# Fitting a nanobody to a peptidylprolyl isomerase

How do you grip a greasy pocket whose rim carries both positive and negative charges? That is the problem posed by our target, a peptidylprolyl isomerase from a bilaterian animal. Covering nonpolar surface is generally rewarding, but polar groups stripped of water need new partners.

The target sequence: MGVEIETLTPGDGRTFPKKGQRVVVHYVGTLADGKVFDSSRSRGKPFKFKIGHQEVIRGWEEGVAQMSVGQRAKLICSPDYAYGSKGHPGVIPPNATLTFDVDPELC

The starting binder, a 115-residue nanobody: QVQLQESGGGLVQAGGSLRLSCAASGSDVDDYFTTWYRQAPGKQREWVATMISLGPVFYASSVEGRFTLSRDNAKNTVYLQMNSLKPEDTAVYYCNLDQMRLEYWGQGTQVTVSS

Structure prediction before any mutation:
């Protein structure tokens, strides 16, 4: 199990984020039944994090690191690459597989 | 650095109301899931309500219909309106902001409901 990357828009295939680099993304996160549990687009601003600094779930750490400039992809994260057996009360059930439509952008 | 300050707790008679506030600095509250937890003496921390960053709110069954979670983005503050309070609502209430693996907690505010 882990993270699966399903490309929606191909990237340049050569320019990847480096450890410690600030990454700026729009994303939509969905549960297995298709319900949206989180979205940067609904907030009207992108989400920012430093890759390789464990600021995000493991599926994002590994998945976004494999995305090149211009690439938009679905990251399909197994539970242990997401919120695990704990989940998030009321929002994400235990042992949930999460899908994220991730669209990086420059800021 | 993100900091959370809870306020609004106190002593209230059963059937009364209180509004708790959680004011954030260092980040925007609407970037996070905002959760209230509570912990009574000798008990495990209990989930009360969560507002996801999209805005929808989910409540524990014990408080649904009595508590209302809301957000004022201009004041960067989340509110928990607690109506029809019962002695079993007595606890320290904690505000939590959570996004991915980034998590921040307030110090808690005491709510005491007398019969």

Every structure and outcome here is computed rather than measured, so take each binding effect as a prediction. Numbering runs sequentially along each chain, with no antibody scheme, and replacements always belong to the binder.

At the start, the binder's CDR1 loop offers aspartates to target Arg43 and Lys45. CDR2 lies by the target strand around Asp38 and, with the framework, meets the target loop from His88 to Val91. CDR3 puts Met100 into the pocket, against target Val56, Ile57, Trp60 and Phe100.

## The charged rim and the pocket mouth

Does D28R/D98N/R101G reduce binding to the target? Yes, it is predicted to. Binder Asp28 starts with a salt bridge to target Lys45, Asp98 hydrogen-bonds to target His88, and Arg101 rests on target Val56 and Ile57. The variant has no reliably modelled placement, so its contacts are unknown. Charge repulsion and lost packing are plausible costs, but this trial cannot separate them.

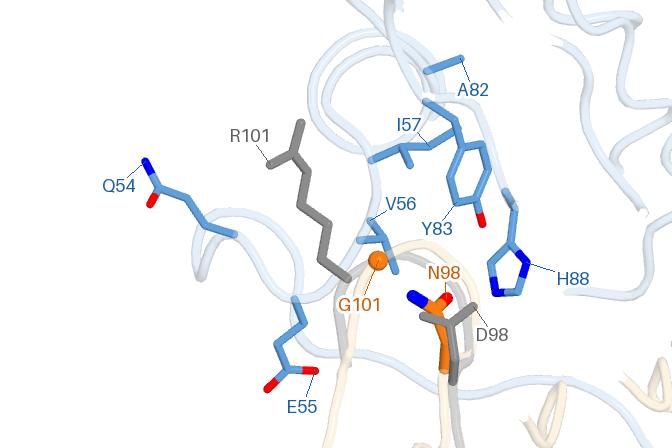
R101G and D98N near target Glu55, Val56, Ile57 and His88, with old side chains gray, new ones orange and target residues blue. The close-ups each come from a single predicted structure, whose polar contacts are dashed; only those that persist from model to model count as bonds in the text.

What's the binding verdict on F33L/S53M? Very unfavorable: much weaker predicted binding. Binder Phe33 covers target Asp38, His88 and Val91, while Ser53 hydrogen-bonds to target Asp38 and Arg43. No trustworthy arrangement emerges for the variant. We can only infer that leucine covers too little, or that methionine is too bulky and nonpolar for its place.

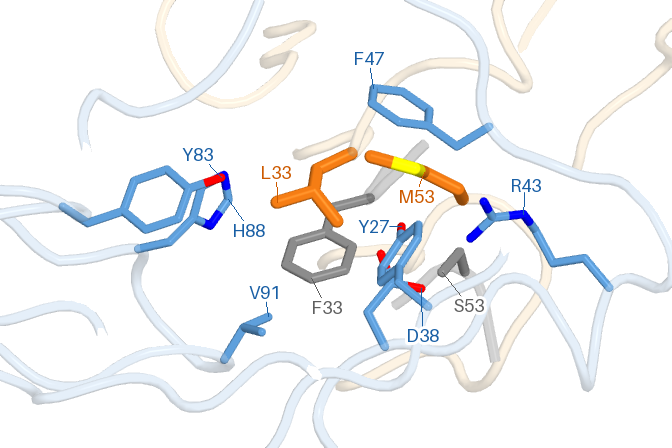
F33L and S53M near target Asp38, Arg43, His88 and Val91.

Suppose D28E/D30E/D31Y is introduced. What happens to binding? It is expected to weaken. All three binder aspartates pair with target Lys45, and Asp31 also with target Arg43. Lengthening two acids and removing the third may spoil that arrangement, though the variant's position is too uncertain to tell. The starting design remains the current lead.

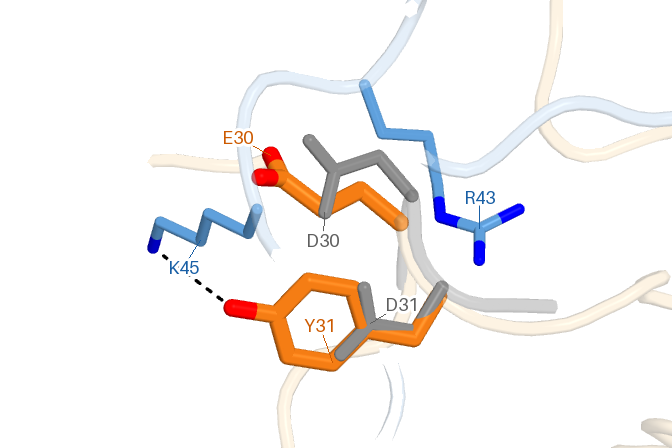
D31Y and D30E beside target Arg43 and Lys45.

Plainly, does F58V/Q99R help or harm? It helps predicted binding, and becomes the current lead. Binder Val58 keeps contact with target Gly90 but lets go of Val91. Arg99 stays on target Phe47, without glutamine's hydrogen bonds to target Tyr27 and Asp38. Those losses hardly explain a gain. Elsewhere, however, binder Thr35 gains a hydrogen bond to target His88, and binder Tyr37 and Thr50 engage target Pro89, suggesting better seating on that loop.

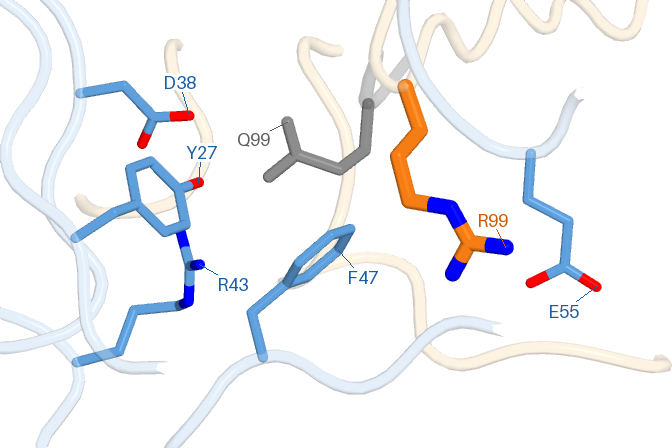
Q99R among target Tyr27, Asp38, Arg43 and Phe47.

Is the F33Y variant predicted to bind more strongly? No, more weakly. The new hydroxyl hydrogen-bonds to target Asp38, but the ring loses target Phe37 and Ile92, and binder Tyr37 leaves target Pro89. Apparently the bond does not repay the lost packing and the cost of taking a hydroxyl out of water.

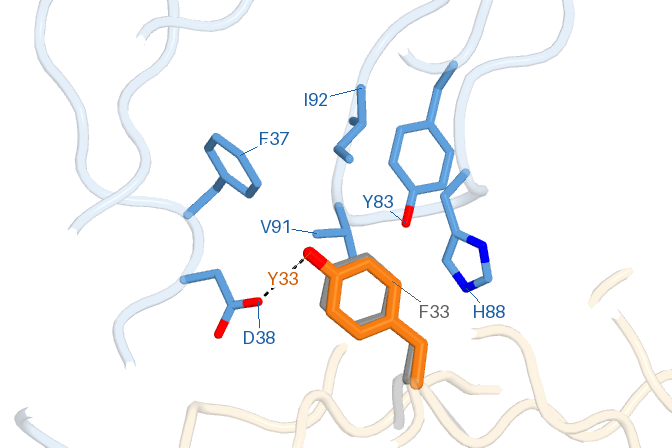
F33Y among target Phe37, Asp38, His88, Val91 and Ile92.

What would you expect from D30E? Expect roughly unchanged binding. Glutamate preserves the salt bridge to target Lys45 and also leans against that lysine and target Arg43. The charge seems to matter more than the reach, and Asp30 stays.

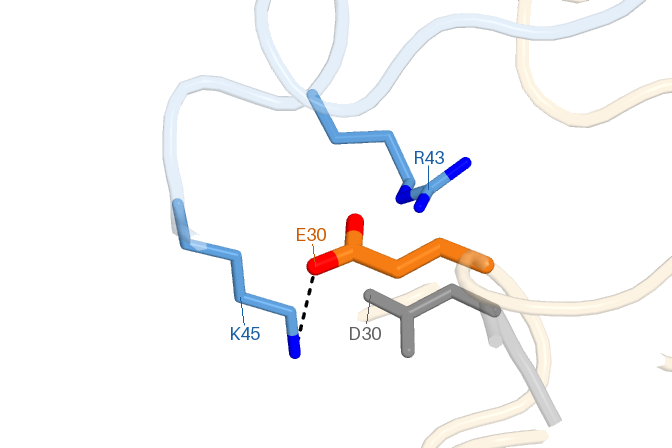
D30E beside target Arg43 and Lys45.

Does D31S/F33P/R99Q reduce binding? Yes, the prediction is a large loss. In the current lead, Asp31 pairs with target Lys45, Phe33 fits between the target's Asp38 strand and His88 loop, and Arg99 lies on target Phe47. The variant cannot be placed with confidence. Proline removes the aromatic ring and constrains the backbone, making it a suspect, although it does not act alone.

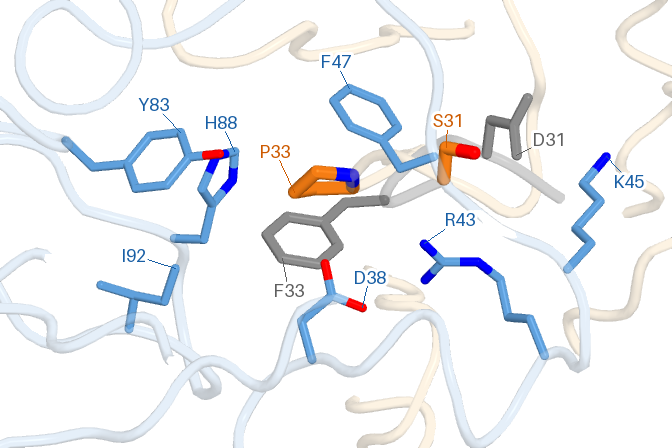
F33P and D31S near target Asp38, Arg43, Lys45 and His88.

## The flanks of CDR3 and CDR2

What's the verdict on L102R? Indifferent: no real change in predicted binding. Leucine and arginine alike only graze target Gln54 and Glu55. You might anticipate a salt bridge to that glutamate, but none appears, and Leu102 is kept.

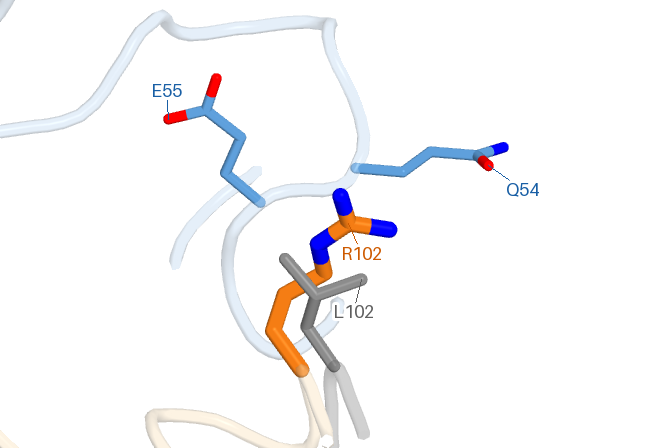
L102R near target Gln54 and Glu55.

Suppose we introduce D98L. What happens? Modelled binding improves, and this becomes the current lead. Leucine gives up aspartate's hydrogen bond to target His88 but still rests against that residue. Binder Ile52 and Leu54 gain packing along target Val36 to Asp38, while Met100 loses some contacts. Perhaps this spot is sheltered enough that burying a charge costs more than the bond returns.

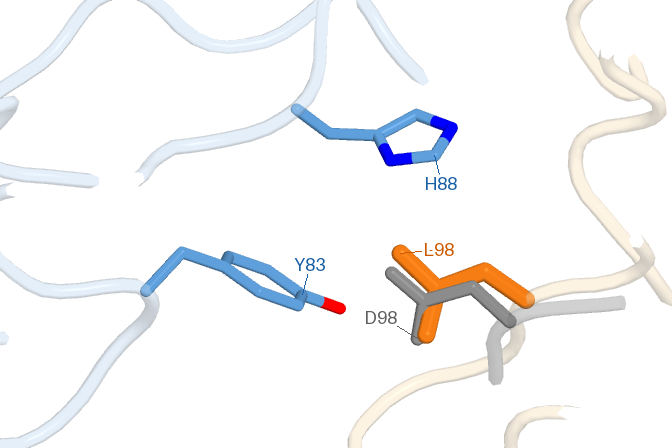
D98L beside target Tyr83 and His88.

Does P56D help or harm? It helps, by prediction, and joins the current lead. Yet neither proline nor aspartate at binder position 56 touches the target consistently, and binder Ile52 loses its contact with target Phe37. The contacts do not explain this gain.

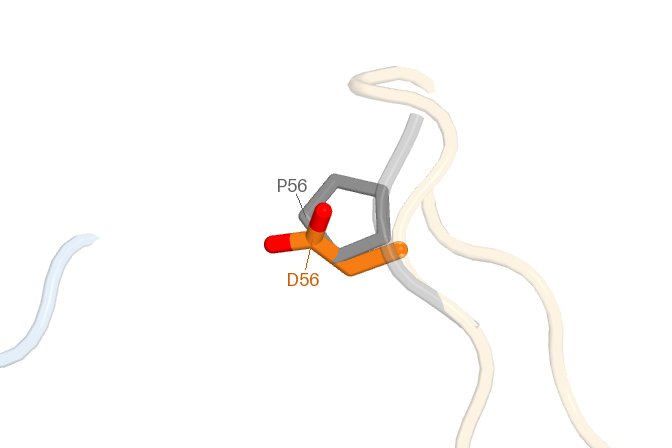
P56D, with no target residue near enough to be drawn.

Is L54H/R101V predicted to bind more strongly? No, it appears comparable, and is set aside. Binder position 54 trades target Val56's distant counterpart on the rim, Val36, for target Asp38 and Ser42. Val101 loses arginine's hydrogen bonds to target Gln54 and the Glu55 backbone, yet still covers target Val56 and Ile57. That nonpolar cover may be the useful part, unless the two replacements offset each other.

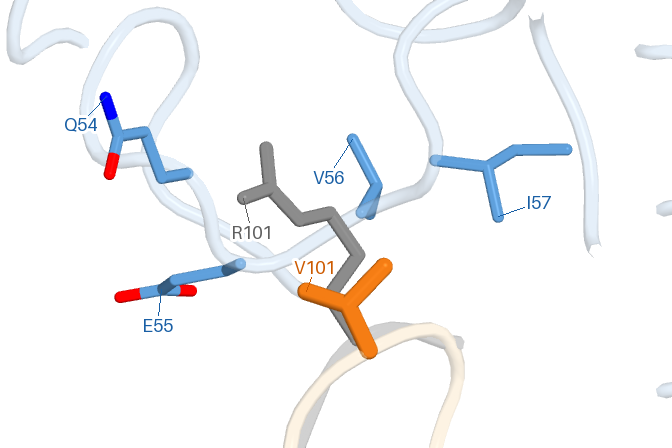
R101V beside target Gln54, Glu55, Val56 and Ile57.

## The target's Asp38 strand, His88 loop and their surroundings

What would you expect from F33Y/L98E/R99V? Expect far weaker binding. Binder Tyr33 exchanges packing against target Phe37 for a bond to its backbone, Glu98 hydrogen-bonds to target His88, and Val99 still touches target Phe47. Meanwhile binder Thr35 and Tyr37 lose their hold on the His88 loop. Tyrosine at 33 and an acid at 98 each fare worse in single comparisons, so both may contribute.

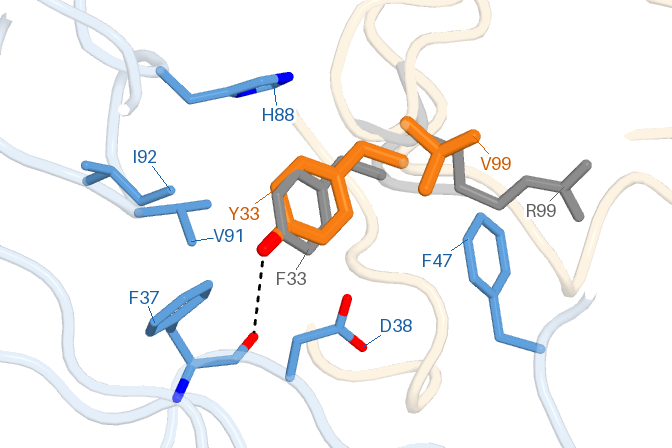
F33Y and R99V near target Phe37, Asp38, Phe47 and His88.

Does T34I/I52D/S53G reduce binding? No, it increases predicted binding, and all three enter the current lead. Serine's hydrogen bonds to target Asp38 and Arg43 give way to a bond between the backbones of binder Gly53 and target Phe37. Asp52 touches target Val91, as isoleucine does, and position 34 makes no lasting contact either way. Glycine may let the main chains approach, but we cannot credit it alone.

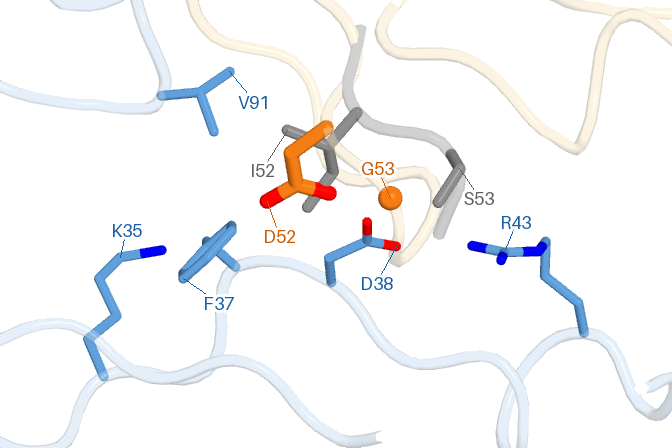
S53G and I52D near target Lys35, Phe37, Asp38, Arg43 and Val91.

What's the verdict on D31R/R99G? Indifferent: computed binding holds, and the current lead stands. Binder Arg31 forfeits the salt bridges to target Arg43 and Lys45, reaching instead to target Phe47 and the Lys48 backbone. Gly99 leaves Phe47 and bonds through its backbone to target Tyr83. One arginine seems to take over the other's job.

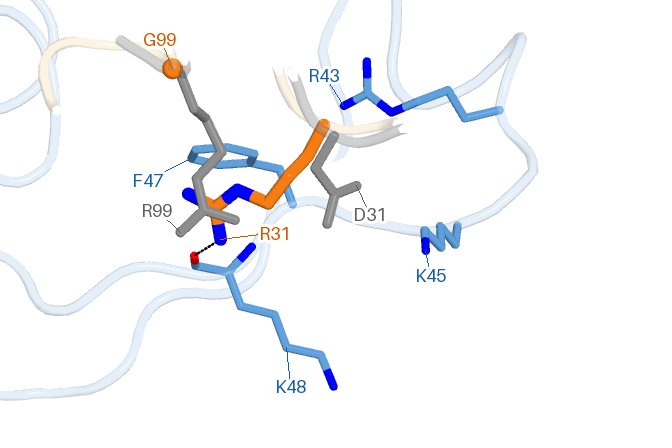
D31R and R99G near target Arg43, Lys45, Phe47 and Lys48.

Suppose L54E is introduced. What happens? Little change is predicted, so leucine stays. It lies along target Val36, Asp38 and Ser39, whereas glutamate adds hydrogen bonds to target Ser42 and the Ser39 backbone. Binder Asp52 and Asp56 also gain salt bridges to target Lys35. But the new acid sits near target Asp38, and repulsion or lost hydration may cancel those gains.

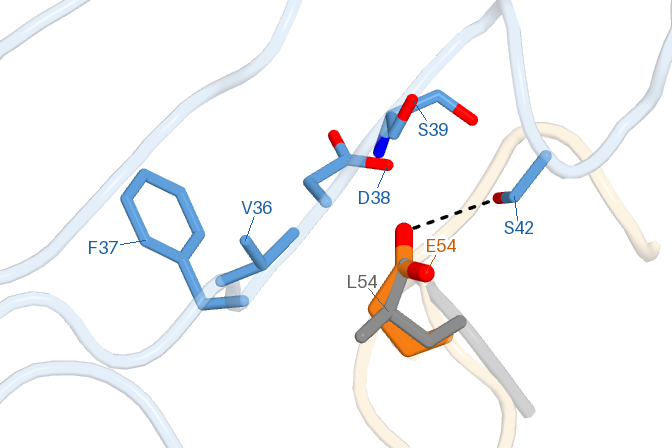
L54E along target Val36, Phe37, Asp38, Ser39 and Ser42.

Plainly, does T35V/T50I/G53D help or harm? It harms predicted binding greatly. Without the threonine hydroxyls, the binder loses hydrogen bonds to target His88 and the Pro89 backbone. Asp53 gains a salt bridge to target Arg43, but loses glycine's bond to target Phe37 and brings its charge close to target Asp38. Binder Phe33 and Tyr37 also lose packing on the His88 loop, so the damage probably spans both strand and loop.

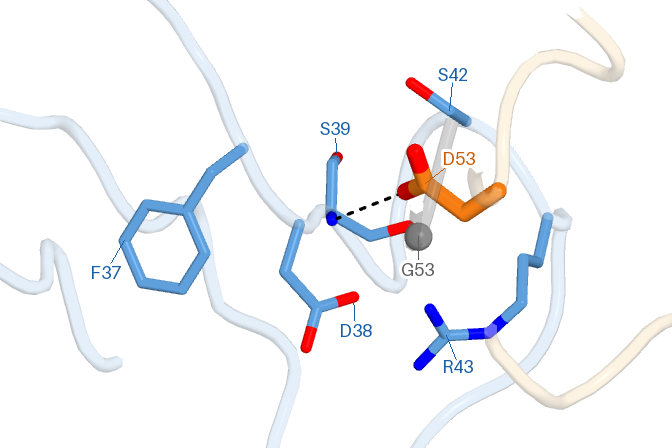
G53D near target Phe37, Asp38, Ser39 and Arg43.

Is D30E predicted to strengthen binding when made in the current lead? No, it again appears comparable. Glutamate keeps the salt bridge to target Lys45 and lies against it, while the backbone hydrogen bond to target Arg43 disappears. Either acid seems to serve, and Asp30 is retained.

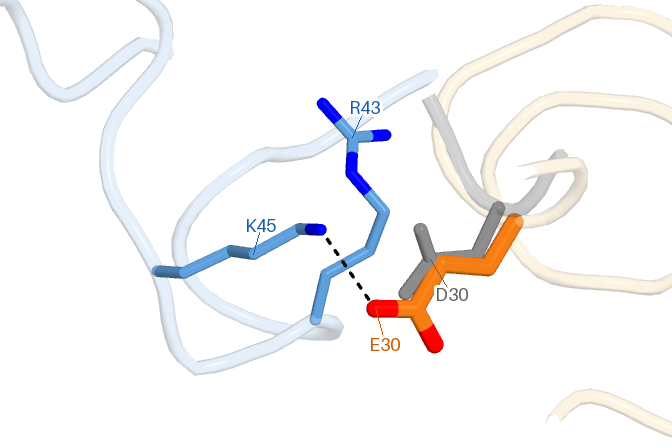
D30E next to target Arg43 and Lys45.

## The whole interface

The best design overall carries T34I/I52D/S53G/P56D/F58V/D98L/Q99R. It is predicted to bind far better than the start, with a confidently modelled interface.

Its sequence: QVQLQESGGGLVQAGGSLRLSCAASGSDVDDYFITWYRQAPGKQREWVATMDGLGDVVYASSVEGRFTLSRDNAKNTVYLQMNSLKPEDTAVYYCNLLRMRLEYWGQGTQVTVSS

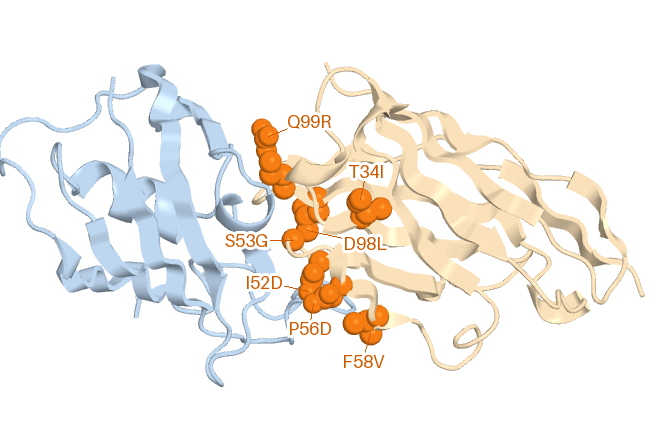
The final complex, with the target pale blue, the binder pale orange and side chains that differ from the start as orange spheres.

So what does this target want? At its His88 loop, the predictions favor nonpolar cover from the binder: phenylalanine over tyrosine at 33, and leucine over aspartate at 98. Binder Thr35 and Thr50 supply hydrogen bonds there, with Tyr37 and Trp47 packing alongside. By the target's Asp38 strand, glycine at binder position 53 looks suitable, although the evidence for it and for the threonines comes from combined replacements. Binder Asp56 is favored on its own, for reasons the contacts leave open.

In the pocket, the models place binder Met100, which no trial challenges. At the basic rim they keep CDR1 acids facing target Lys45, with either length accepted at 30. Binder positions 54 and 102 tolerate the alternatives tried, as do 31, 99 and 101 in certain combinations.

The predictions argue against replacing Phe33, putting an acid at 98, or stripping the threonine hydroxyls while crowding position 53. They also caution against adding a hydrogen bond or salt bridge without asking what packing and hydration it costs.